Designing an antibody Fv against the OCT domain of Obg

The target is the OCT domain of the GTPase Obg from Clostridium kluyveri: KFIPEEKRFTYEIEKQGNVYVVKGSFVDRLLASINVNDANELRYFHKVLQNKGVMKQLIDMGIKDGDVVRLNDFEFDYIL

The starting Fv: VH: EVTLKESGPALVKPTQTLTLTCTFSGFILLYPEEGVGWIRQPPGKALEWLANINIDDEKTYNPSLKNRLTISKDTSKNQVVLTMTNMDPVDTATYYCARIAKYHIKVWGQGTMVTVSS VL: DIQMTQSPSSLSASVGDRVTITCLASEDISKRLAWYQQKPGKAPKLLIYAADRLNSGVPSRFSGSGSGTDYTLTISSLQPEDFATYYCQQKYTNTITFGGGTKVEIK

Computed backbone of the complex, before any changes:
Amino acid sequence: KFIPEEKRFTYEIEKQGNVYVVKGSFVDRLLASINVNDANELRYFHKVLQNKGVMKQLIDMGIKDGDVVRLNDFEFDYIL
Amino acid sequence: EVTLKESGPALVKPTQTLTLTCTFSGFILLYPEEGVGWIRQPPGKALEWLANINIDDEKTYNPSLKNRLTISKDTSKNQVVLTMTNMDPVDTATYYCARIAKYHIKVWGQGTMVTVSS
Amino acid sequence: DIQMTQSPSSLSASVGDRVTITCLASEDISKRLAWYQQKPGKAPKLLIYAADRLNSGVPSRFSGSGSGTDYTLTISSLQPEDFATYYCQQKYTNTITFGGGTKVEIK
Repeated sequence: KFIPEEKRFTYEIEKQGNVYVVKGSFVDRLLASINVNDANELRYFHKVLQNKGVMKQLIDMGIKDGDVVRLNDFEFDYIL
Repeated sequence: EVTLKESGPALVKPTQTLTLTCTFSGFILLYPEEGVGWIRQPPGKALEWLANINIDDEKTYNPSLKNRLTISKDTSKNQVVLTMTNMDPVDTATYYCARIAKYHIKVWGQGTMVTVSS
Repeated sequence: DIQMTQSPSSLSASVGDRVTITCLASEDISKRLAWYQQKPGKAPKLLIYAADRLNSGVPSRFSGSGSGTDYTLTISSLQPEDFATYYCQQKYTNTITFGGGTKVEIK
């Protein structure tokens, strides 16, 4: 099924103290497509987040080294 | 929710090899500077770091125990395994699995007591 | 190998006291230091990371300071729930060492 480009990459970020919650259909689909225990797939995941502007938006919202990014049932640390 | 849970024998005999498994969930590690590792604490004594393994399967060990330790990761599971050879009664301790961040230990498991005794 | 010398090894204090615990690293660790609180029978809990950054959910009466080799944990007004053992920890690169601990006891 065709998915228009703007809907493929939609996300929103909510700041909750030092935790940044990222939500959106793109995040859900990306996480479902990778094995979170596989290093290469995690590197791909990280690169996609950067390429689609998630990391830039986190920076614009004031994220600091060591703050937390949460996606569905998982979280990761933001590291400079 | 981030969780780490240790499993393995509560009692081992001197000279035996200890194998501990940590099952974890709720986080992903995107950077080589972080990992999942092990820390121990003998009763009434200070904390002692044992080992860490990162996303790149790079392993670091406490230099004083390096010859006795092996850490590994099961990429098909959310598990990290610690093996410690030639156990001695002085190795009696609570063993913690932990999420290791760039500069600190972020989350600790509840710990599992291992007693080394005849 | 970086060694951490923590002092004092124990102290007695009253509720409301200002408590200071120090940690001395054998070499410059560039603020790559953390502080933990541990109560009997429980796993340690992170208080401070990067020498002076308060972990989420930790009361503001806890603060950290220092640079180079000299680091300090301060509890500005000691509360009943703060009686515990405190540890410093360095991770300058990829090895980790802890201080010997400081037991804070009720006077």

Numbering runs sequentially along each chain. Binder residues are marked heavy or light, and all others belong to the target. Structures and binding effects alike are computed here, with nothing measured in a laboratory.

The site pairs a hydrophobic patch (V36, L42, F45, F74, F76) with acidic residues (D65, D67, E75, D77). Heavy CDR1 covers the patch and hydrogen-bonds to the E75 backbone, while heavy CDR3 and light CDR2 bring positive charges to the acids.

What does heavy G26N/L30N do to the starting design?

Prediction: It is expected to be severely damaging. Heavy G26 bonded to the E75 backbone, and heavy L30 lay against L42, H46 and F76. Polar asparagine probably suits that patch poorly, but there is no reliable pose to check.

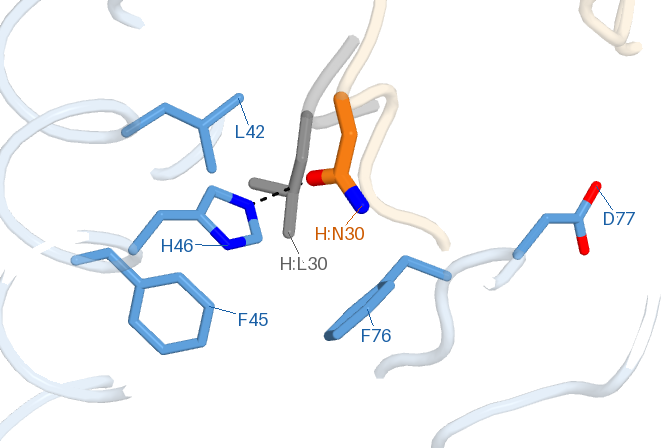
Heavy L30N, with the old side chain gray, the new one orange, and target residues including L42, H46 and F76 blue. Only one of the repeated predictions is pictured each time, with dashes for its possible hydrogen bonds; the text follows the consensus of the predictions, so the two can differ.

How does heavy K106V with light R53N fare?

Prediction: The pair is computed to be very damaging. It removes the charges that bridged heavy K106 to D77 and light R53 to D67, which may explain why the binder cannot be placed with confidence.

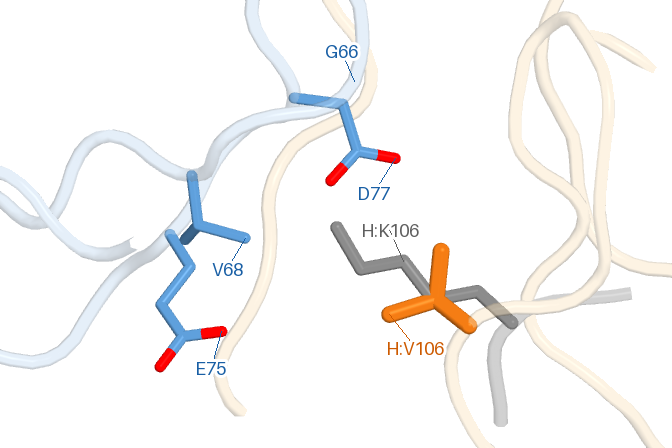
Heavy K106V with target G66, V68 and D77.

What about heavy G26R/Y31K/I55Y?

Prediction: This candidate is predicted to be highly damaging. Heavy Y31 hydrogen-bonded to H46 and touched I79, while heavy I55 met A39 and L42. The new pose is too uncertain to show what replaces those contacts.

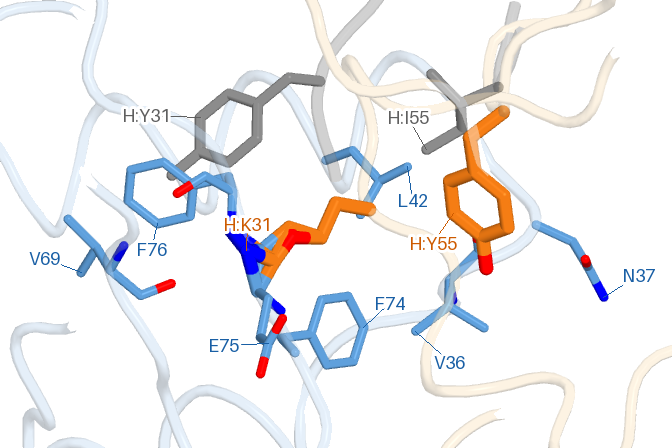
Heavy Y31K/I55Y, with the old binder overlaid on the new pose, and target V36, L42 and F76.

How does heavy I28M/L30Y compare?

Prediction: It is modelled as damaging. Heavy M28 loses isoleucine's contact with L42, although heavy Y30 adds F45 and a hydrogen bond to H46. The salt bridge from heavy D56 to R43 also goes, suggesting that the new side chains shift the fit.

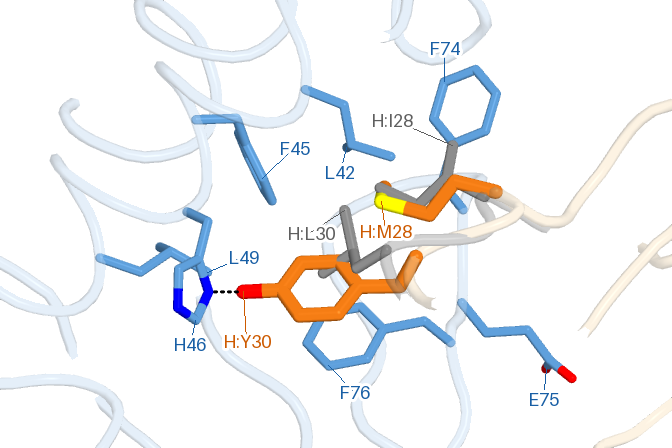
Heavy I28M/L30Y with target L42, F45, H46 and F76.

What follows from heavy I28W/L29I/R99K?

Prediction: The expected effect is damaging. Heavy W28 reaches L31 but leaves F76, and heavy position 29 has little contact either way. Heavy K99 pairs with D77 but no longer E75, perhaps because lysine cannot span both acids as arginine did.

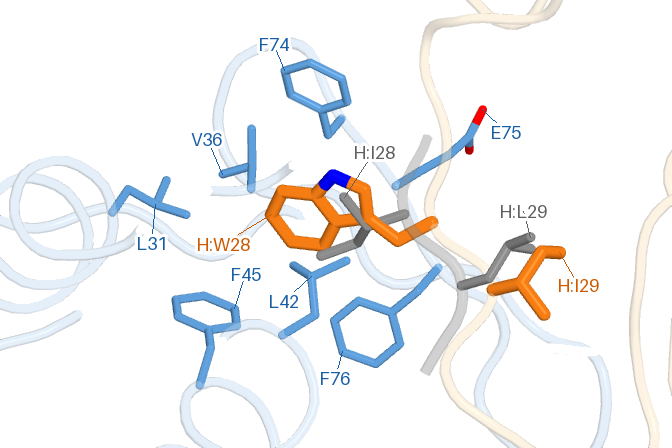
Heavy I28W/L29I with target L31, L42 and F76.

What happens with heavy L30M/K106R and light S56L?

Prediction: The set is predicted to be advantageous and becomes the best design so far. Heavy M30 keeps leucine's contacts and adds F45. Heavy R106 retains the D77 salt bridge while reaching V68 and the G66 backbone. Light L56 meets V19 and bonds through its backbone to N18, which serine only grazed. Any of these could contribute.

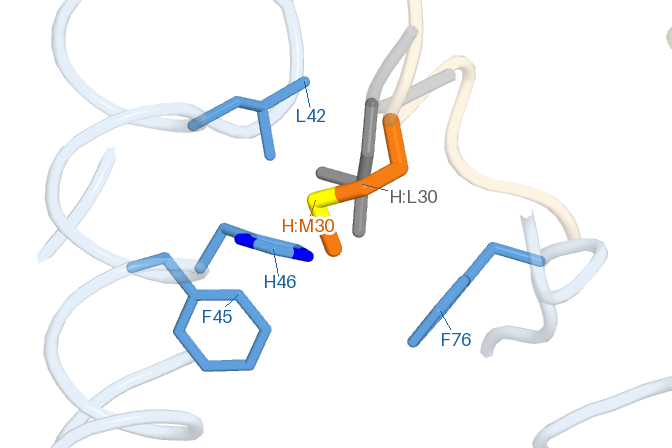
Heavy L30M with target L42, F45, H46 and F76.

From there, what does heavy K102R/Y103H do?

Prediction: It is modelled as slightly advantageous and is kept. Heavy R102 stays against I79 and gains a salt bridge to D65, plausibly through arginine's longer reach. Heavy position 103 only brushes D65 before and after.

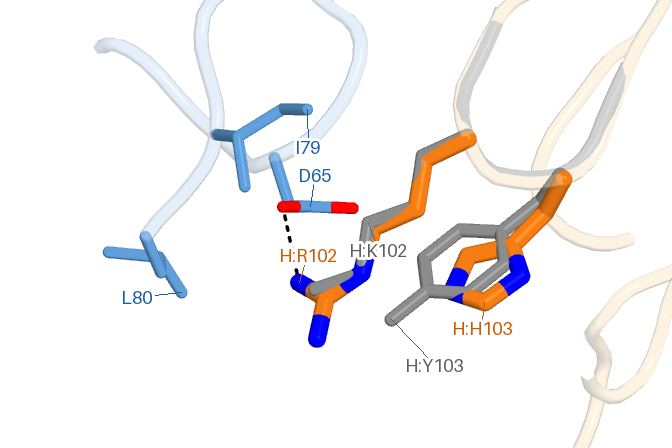
Heavy K102R/Y103H with target D65, I79 and L80.

How does heavy I28L/H104F fare?

Prediction: It is expected to be tolerated, with no clear gain, and is not kept. Heavy L28 adds F45 and F76, while heavy F104 loses histidine's hydrogen bond to D77 and loosens against G66. Gains and losses may cancel.

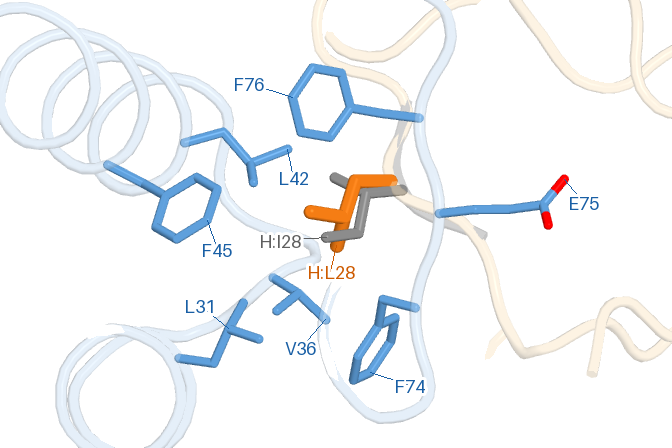
Heavy I28L with target V36, F45, F74 and F76.

What comes of heavy I28H/E34H/H103K?

Prediction: The computed effect is severely damaging. Heavy I28 nestled among V36, L42 and F74, where polar histidine is a likely misfit. However, heavy E34 beside D77 and heavy H103 near D65 change too, and no dependable pose separates their effects.

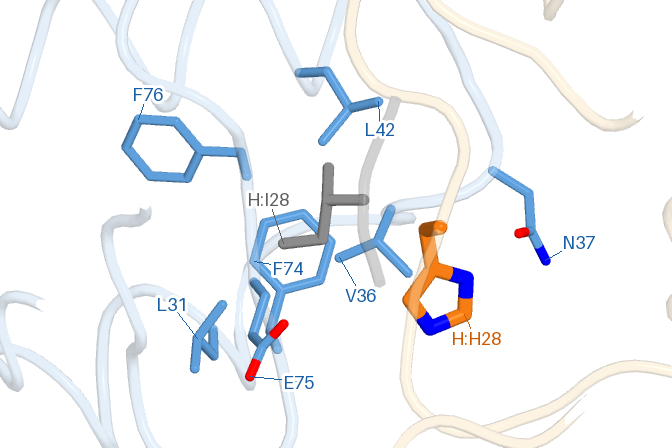
Heavy I28H with target V36, L42 and F74.

What about heavy I28L with light N55E?

Prediction: This pair is predicted to be slightly advantageous and is carried forward. Heavy L28 adds F76 to isoleucine's contacts, possibly fitting the patch better. Light E55 hydrogen-bonds to N18 as asparagine did. Neither replacement can take sole credit.

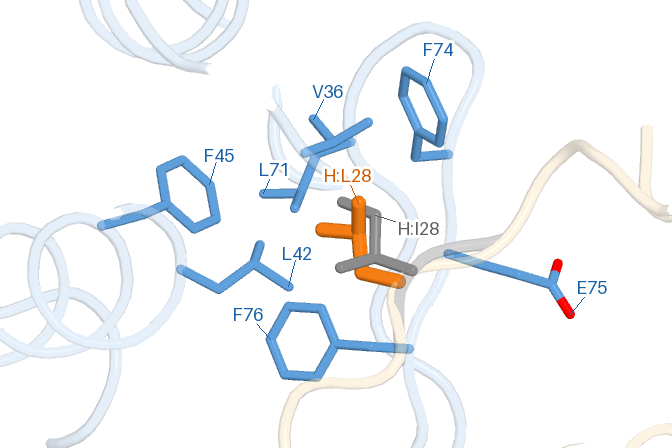
Heavy I28L with target V36, L42, F74 and F76.

How does heavy F27I/D56Q/R99N compare?

Prediction: It is modelled as very damaging. Heavy I27 largely loses the ring's contact with E75, heavy Q56 gives up the salt bridge to R43, and heavy N99 those to E75 and D77. Lost charge pairing is a likely cause.

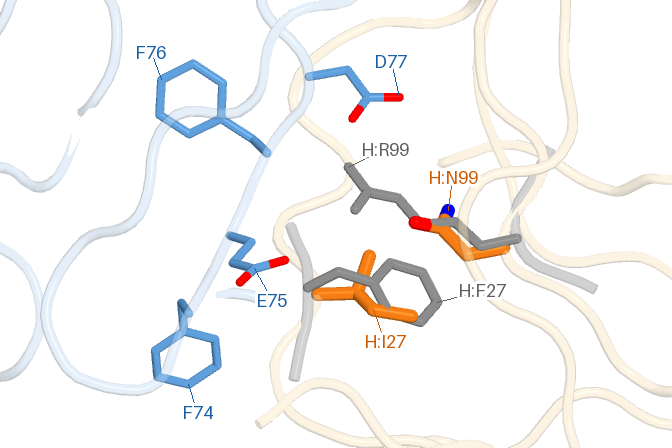
Heavy F27I/R99N with target F74, E75 and D77.

What does heavy D56E/H104W do?

Prediction: It is tolerated, leaving expected binding about level, and is not adopted. Heavy E56 preserves the R43 salt bridge. Heavy W104 stays against G66 without histidine's bond to D77, which therefore seems dispensable.

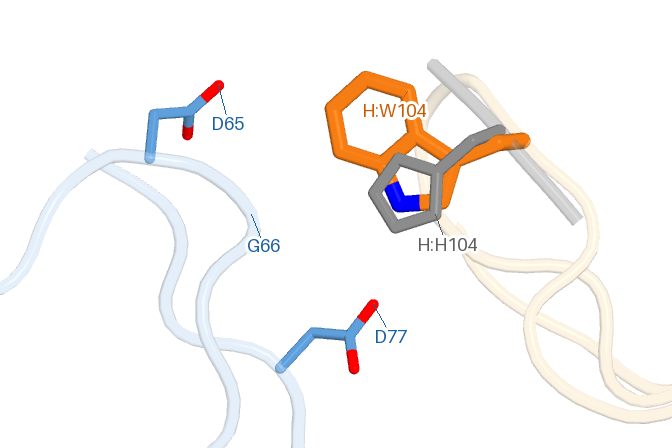
Heavy H104W with target D65, G66 and D77.

And heavy L28I/D56E?

Prediction: The pair is computed to be tolerated, and the best design so far stands. Heavy I28 drops F76 but holds V36, L42 and F74, while heavy E56 still pairs with R43. Leucine and isoleucine appear nearly interchangeable here.

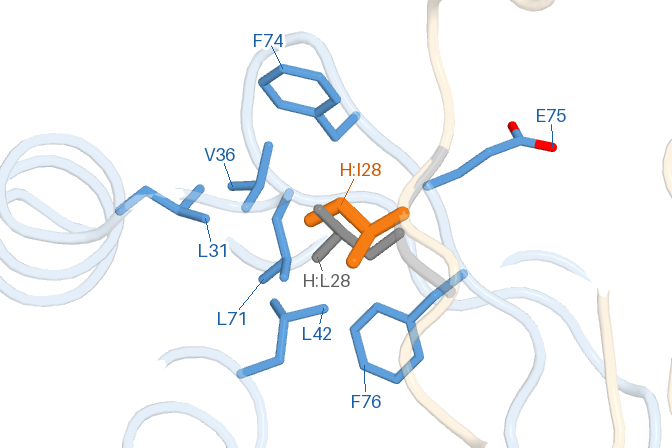
Heavy L28I with target V36, L42, F74 and F76.

What happens with heavy F27K and light R53E?

Prediction: They are expected to be highly damaging. Heavy F27 rested on E75, and light R53 touched K64 and paired with D67. Glutamate could repel D67, though the resulting pose is unreliable.

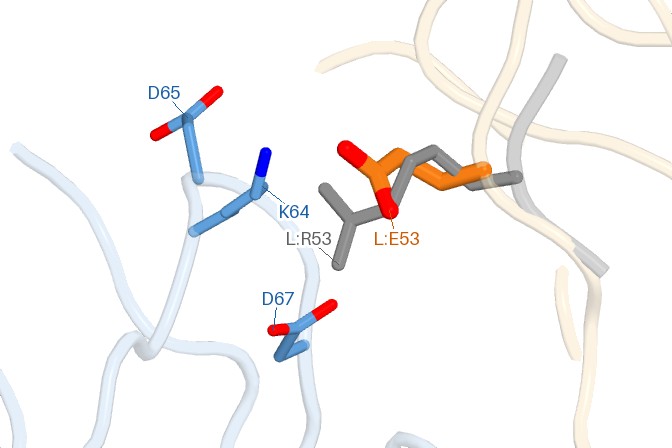
Light R53E with target K64, D65 and D67.

How does heavy E34S/H104F with light T93G fare?

Prediction: It is predicted to be advantageous and becomes the best design so far. Heavy S34 removes a negative charge close to D77, and heavy A101 now settles against that acid. Heavy F104 keeps G66 but loses the D77 bond, and light position 93 has no lasting target contact. Relief of repulsion is a plausible explanation, although heavy E34S is never tested alone.

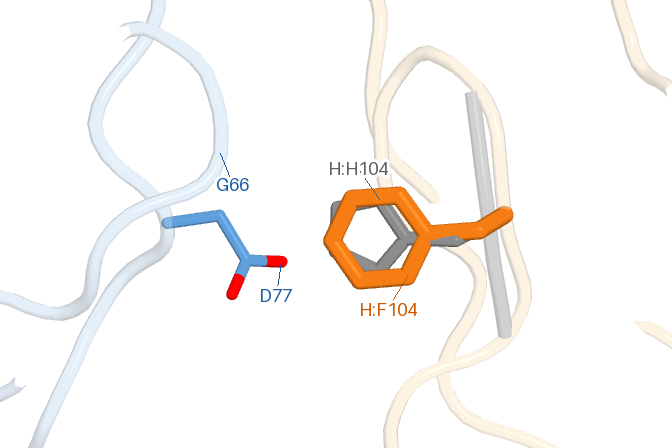
Heavy H104F with target G66 and D77.

What follows from heavy I55F/R106L with light E55N?

Prediction: The modelled effect is severely damaging. Heavy L106 keeps V68 but cannot form arginine's bonds to D77 and G66, probably a costly loss. Heavy F55 also trades L42 for R43, while light N55 retains the N18 bond.

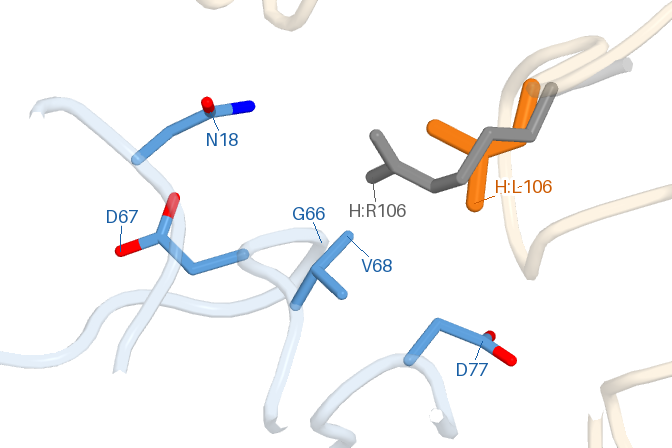
Heavy R106L with target G66, V68 and D77.

What about heavy L28I/Y31N with light L56S?

Prediction: This candidate is expected to be damaging. Heavy N31 keeps only I79, losing tyrosine's hydrogen bond to H46 and its contacts with F76 and Y78. Heavy I28 loses L42, and light S56 loses V19. Those reversions each appear in tolerated candidates too, so the missing ring is the likeliest cause.

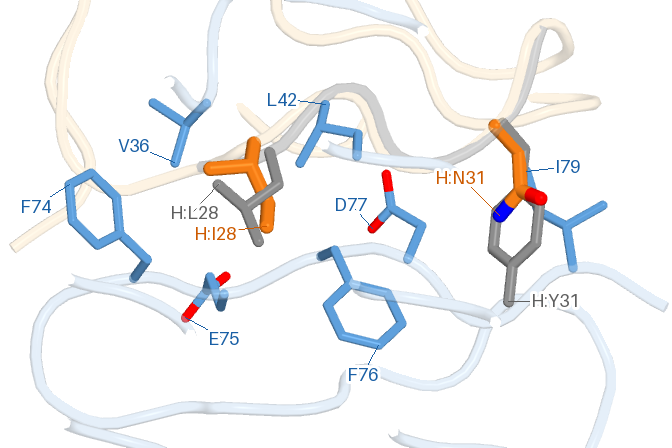
Heavy L28I/Y31N with target L42, F76 and I79.

How does heavy G26Y with light R53K compare?

Prediction: It is computed to be damaging. Heavy Y26 preserves the E75 backbone bond and adds contact with D73. Light K53 still touches K64 but loses the D67 salt bridge, so positive charge alone may not suffice. Losing glycine's flexibility could also matter.

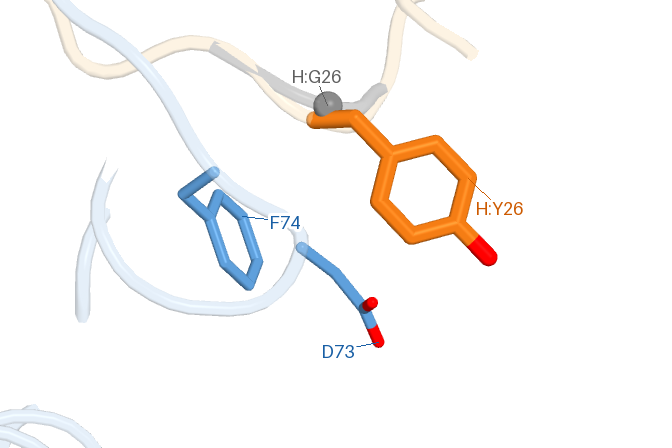
Heavy G26Y with target D73 and F74.

What does heavy M30L/H103T with light L56S do?

Prediction: It is predicted to be tolerated, with little change, and is not kept. Heavy L30 matches methionine's contacts, heavy T103 still just grazes D65, and light S56 loosens from N18 and V19. This hints that heavy K106R mattered most in the earlier gain it shared with heavy L30M and light S56L.

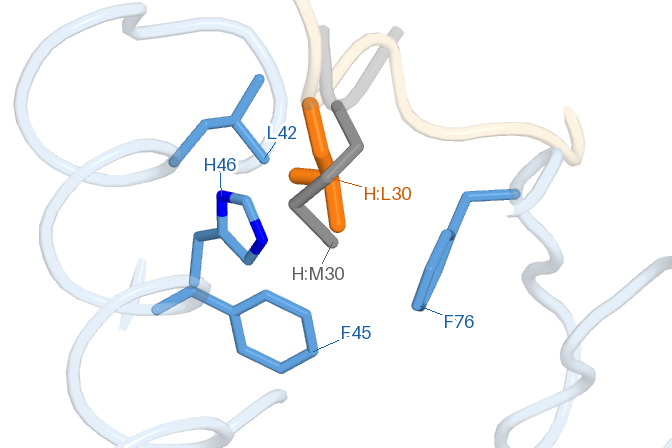
Heavy M30L with target L42, F45, H46 and F76.

The best design overall carries heavy I28L/L30M/E34S/K102R/Y103H/H104F/K106R and light N55E/S56L/T93G. It is predicted to bind far better than the start, with a confidently modelled interface.

Its sequence: VH: EVTLKESGPALVKPTQTLTLTCTFSGFLLMYPESGVGWIRQPPGKALEWLANINIDDEKTYNPSLKNRLTISKDTSKNQVVLTMTNMDPVDTATYYCARIARHFIRVWGQGTMVTVSS VL: DIQMTQSPSSLSASVGDRVTITCLASEDISKRLAWYQQKPGKAPKLLIYAADRLELGVPSRFSGSGSGTDYTLTISSLQPEDFATYYCQQKYGNTITFGGGTKVEIK

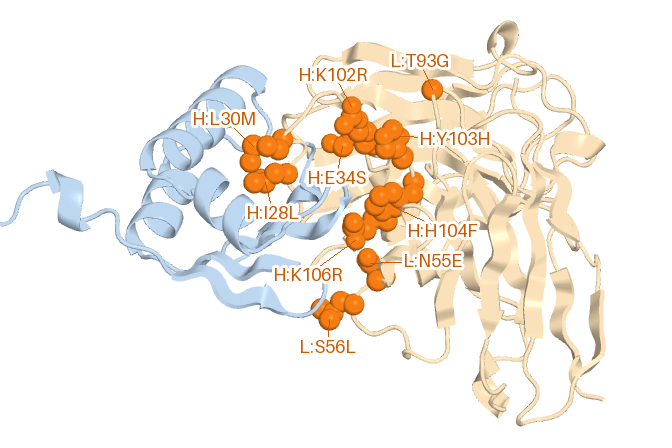
The final complex, with the target pale blue, the binder pale orange, and side chains that differ from the start as orange spheres.

What does this target want from a binder?

On the hydrophobic patch, the predictions favor leucine or isoleucine at heavy 28, leucine or methionine at heavy 30, and tyrosine at heavy 31, with heavy G26 and F27 retained beside E75. Facing the acids, they favor arginine at heavy 99, heavy 106 and light 53, and more weakly at heavy 102. A small neutral residue at heavy 34 appears to suit D77, while heavy 103 and 104 accept some variety.

They disfavor polar residues or large rings at heavy 28 and 30, acidic side chains beside D67 or D77, and losing the salt bridges to D67, E75 and D77. Because every candidate combines replacements, each single-position preference remains an inference.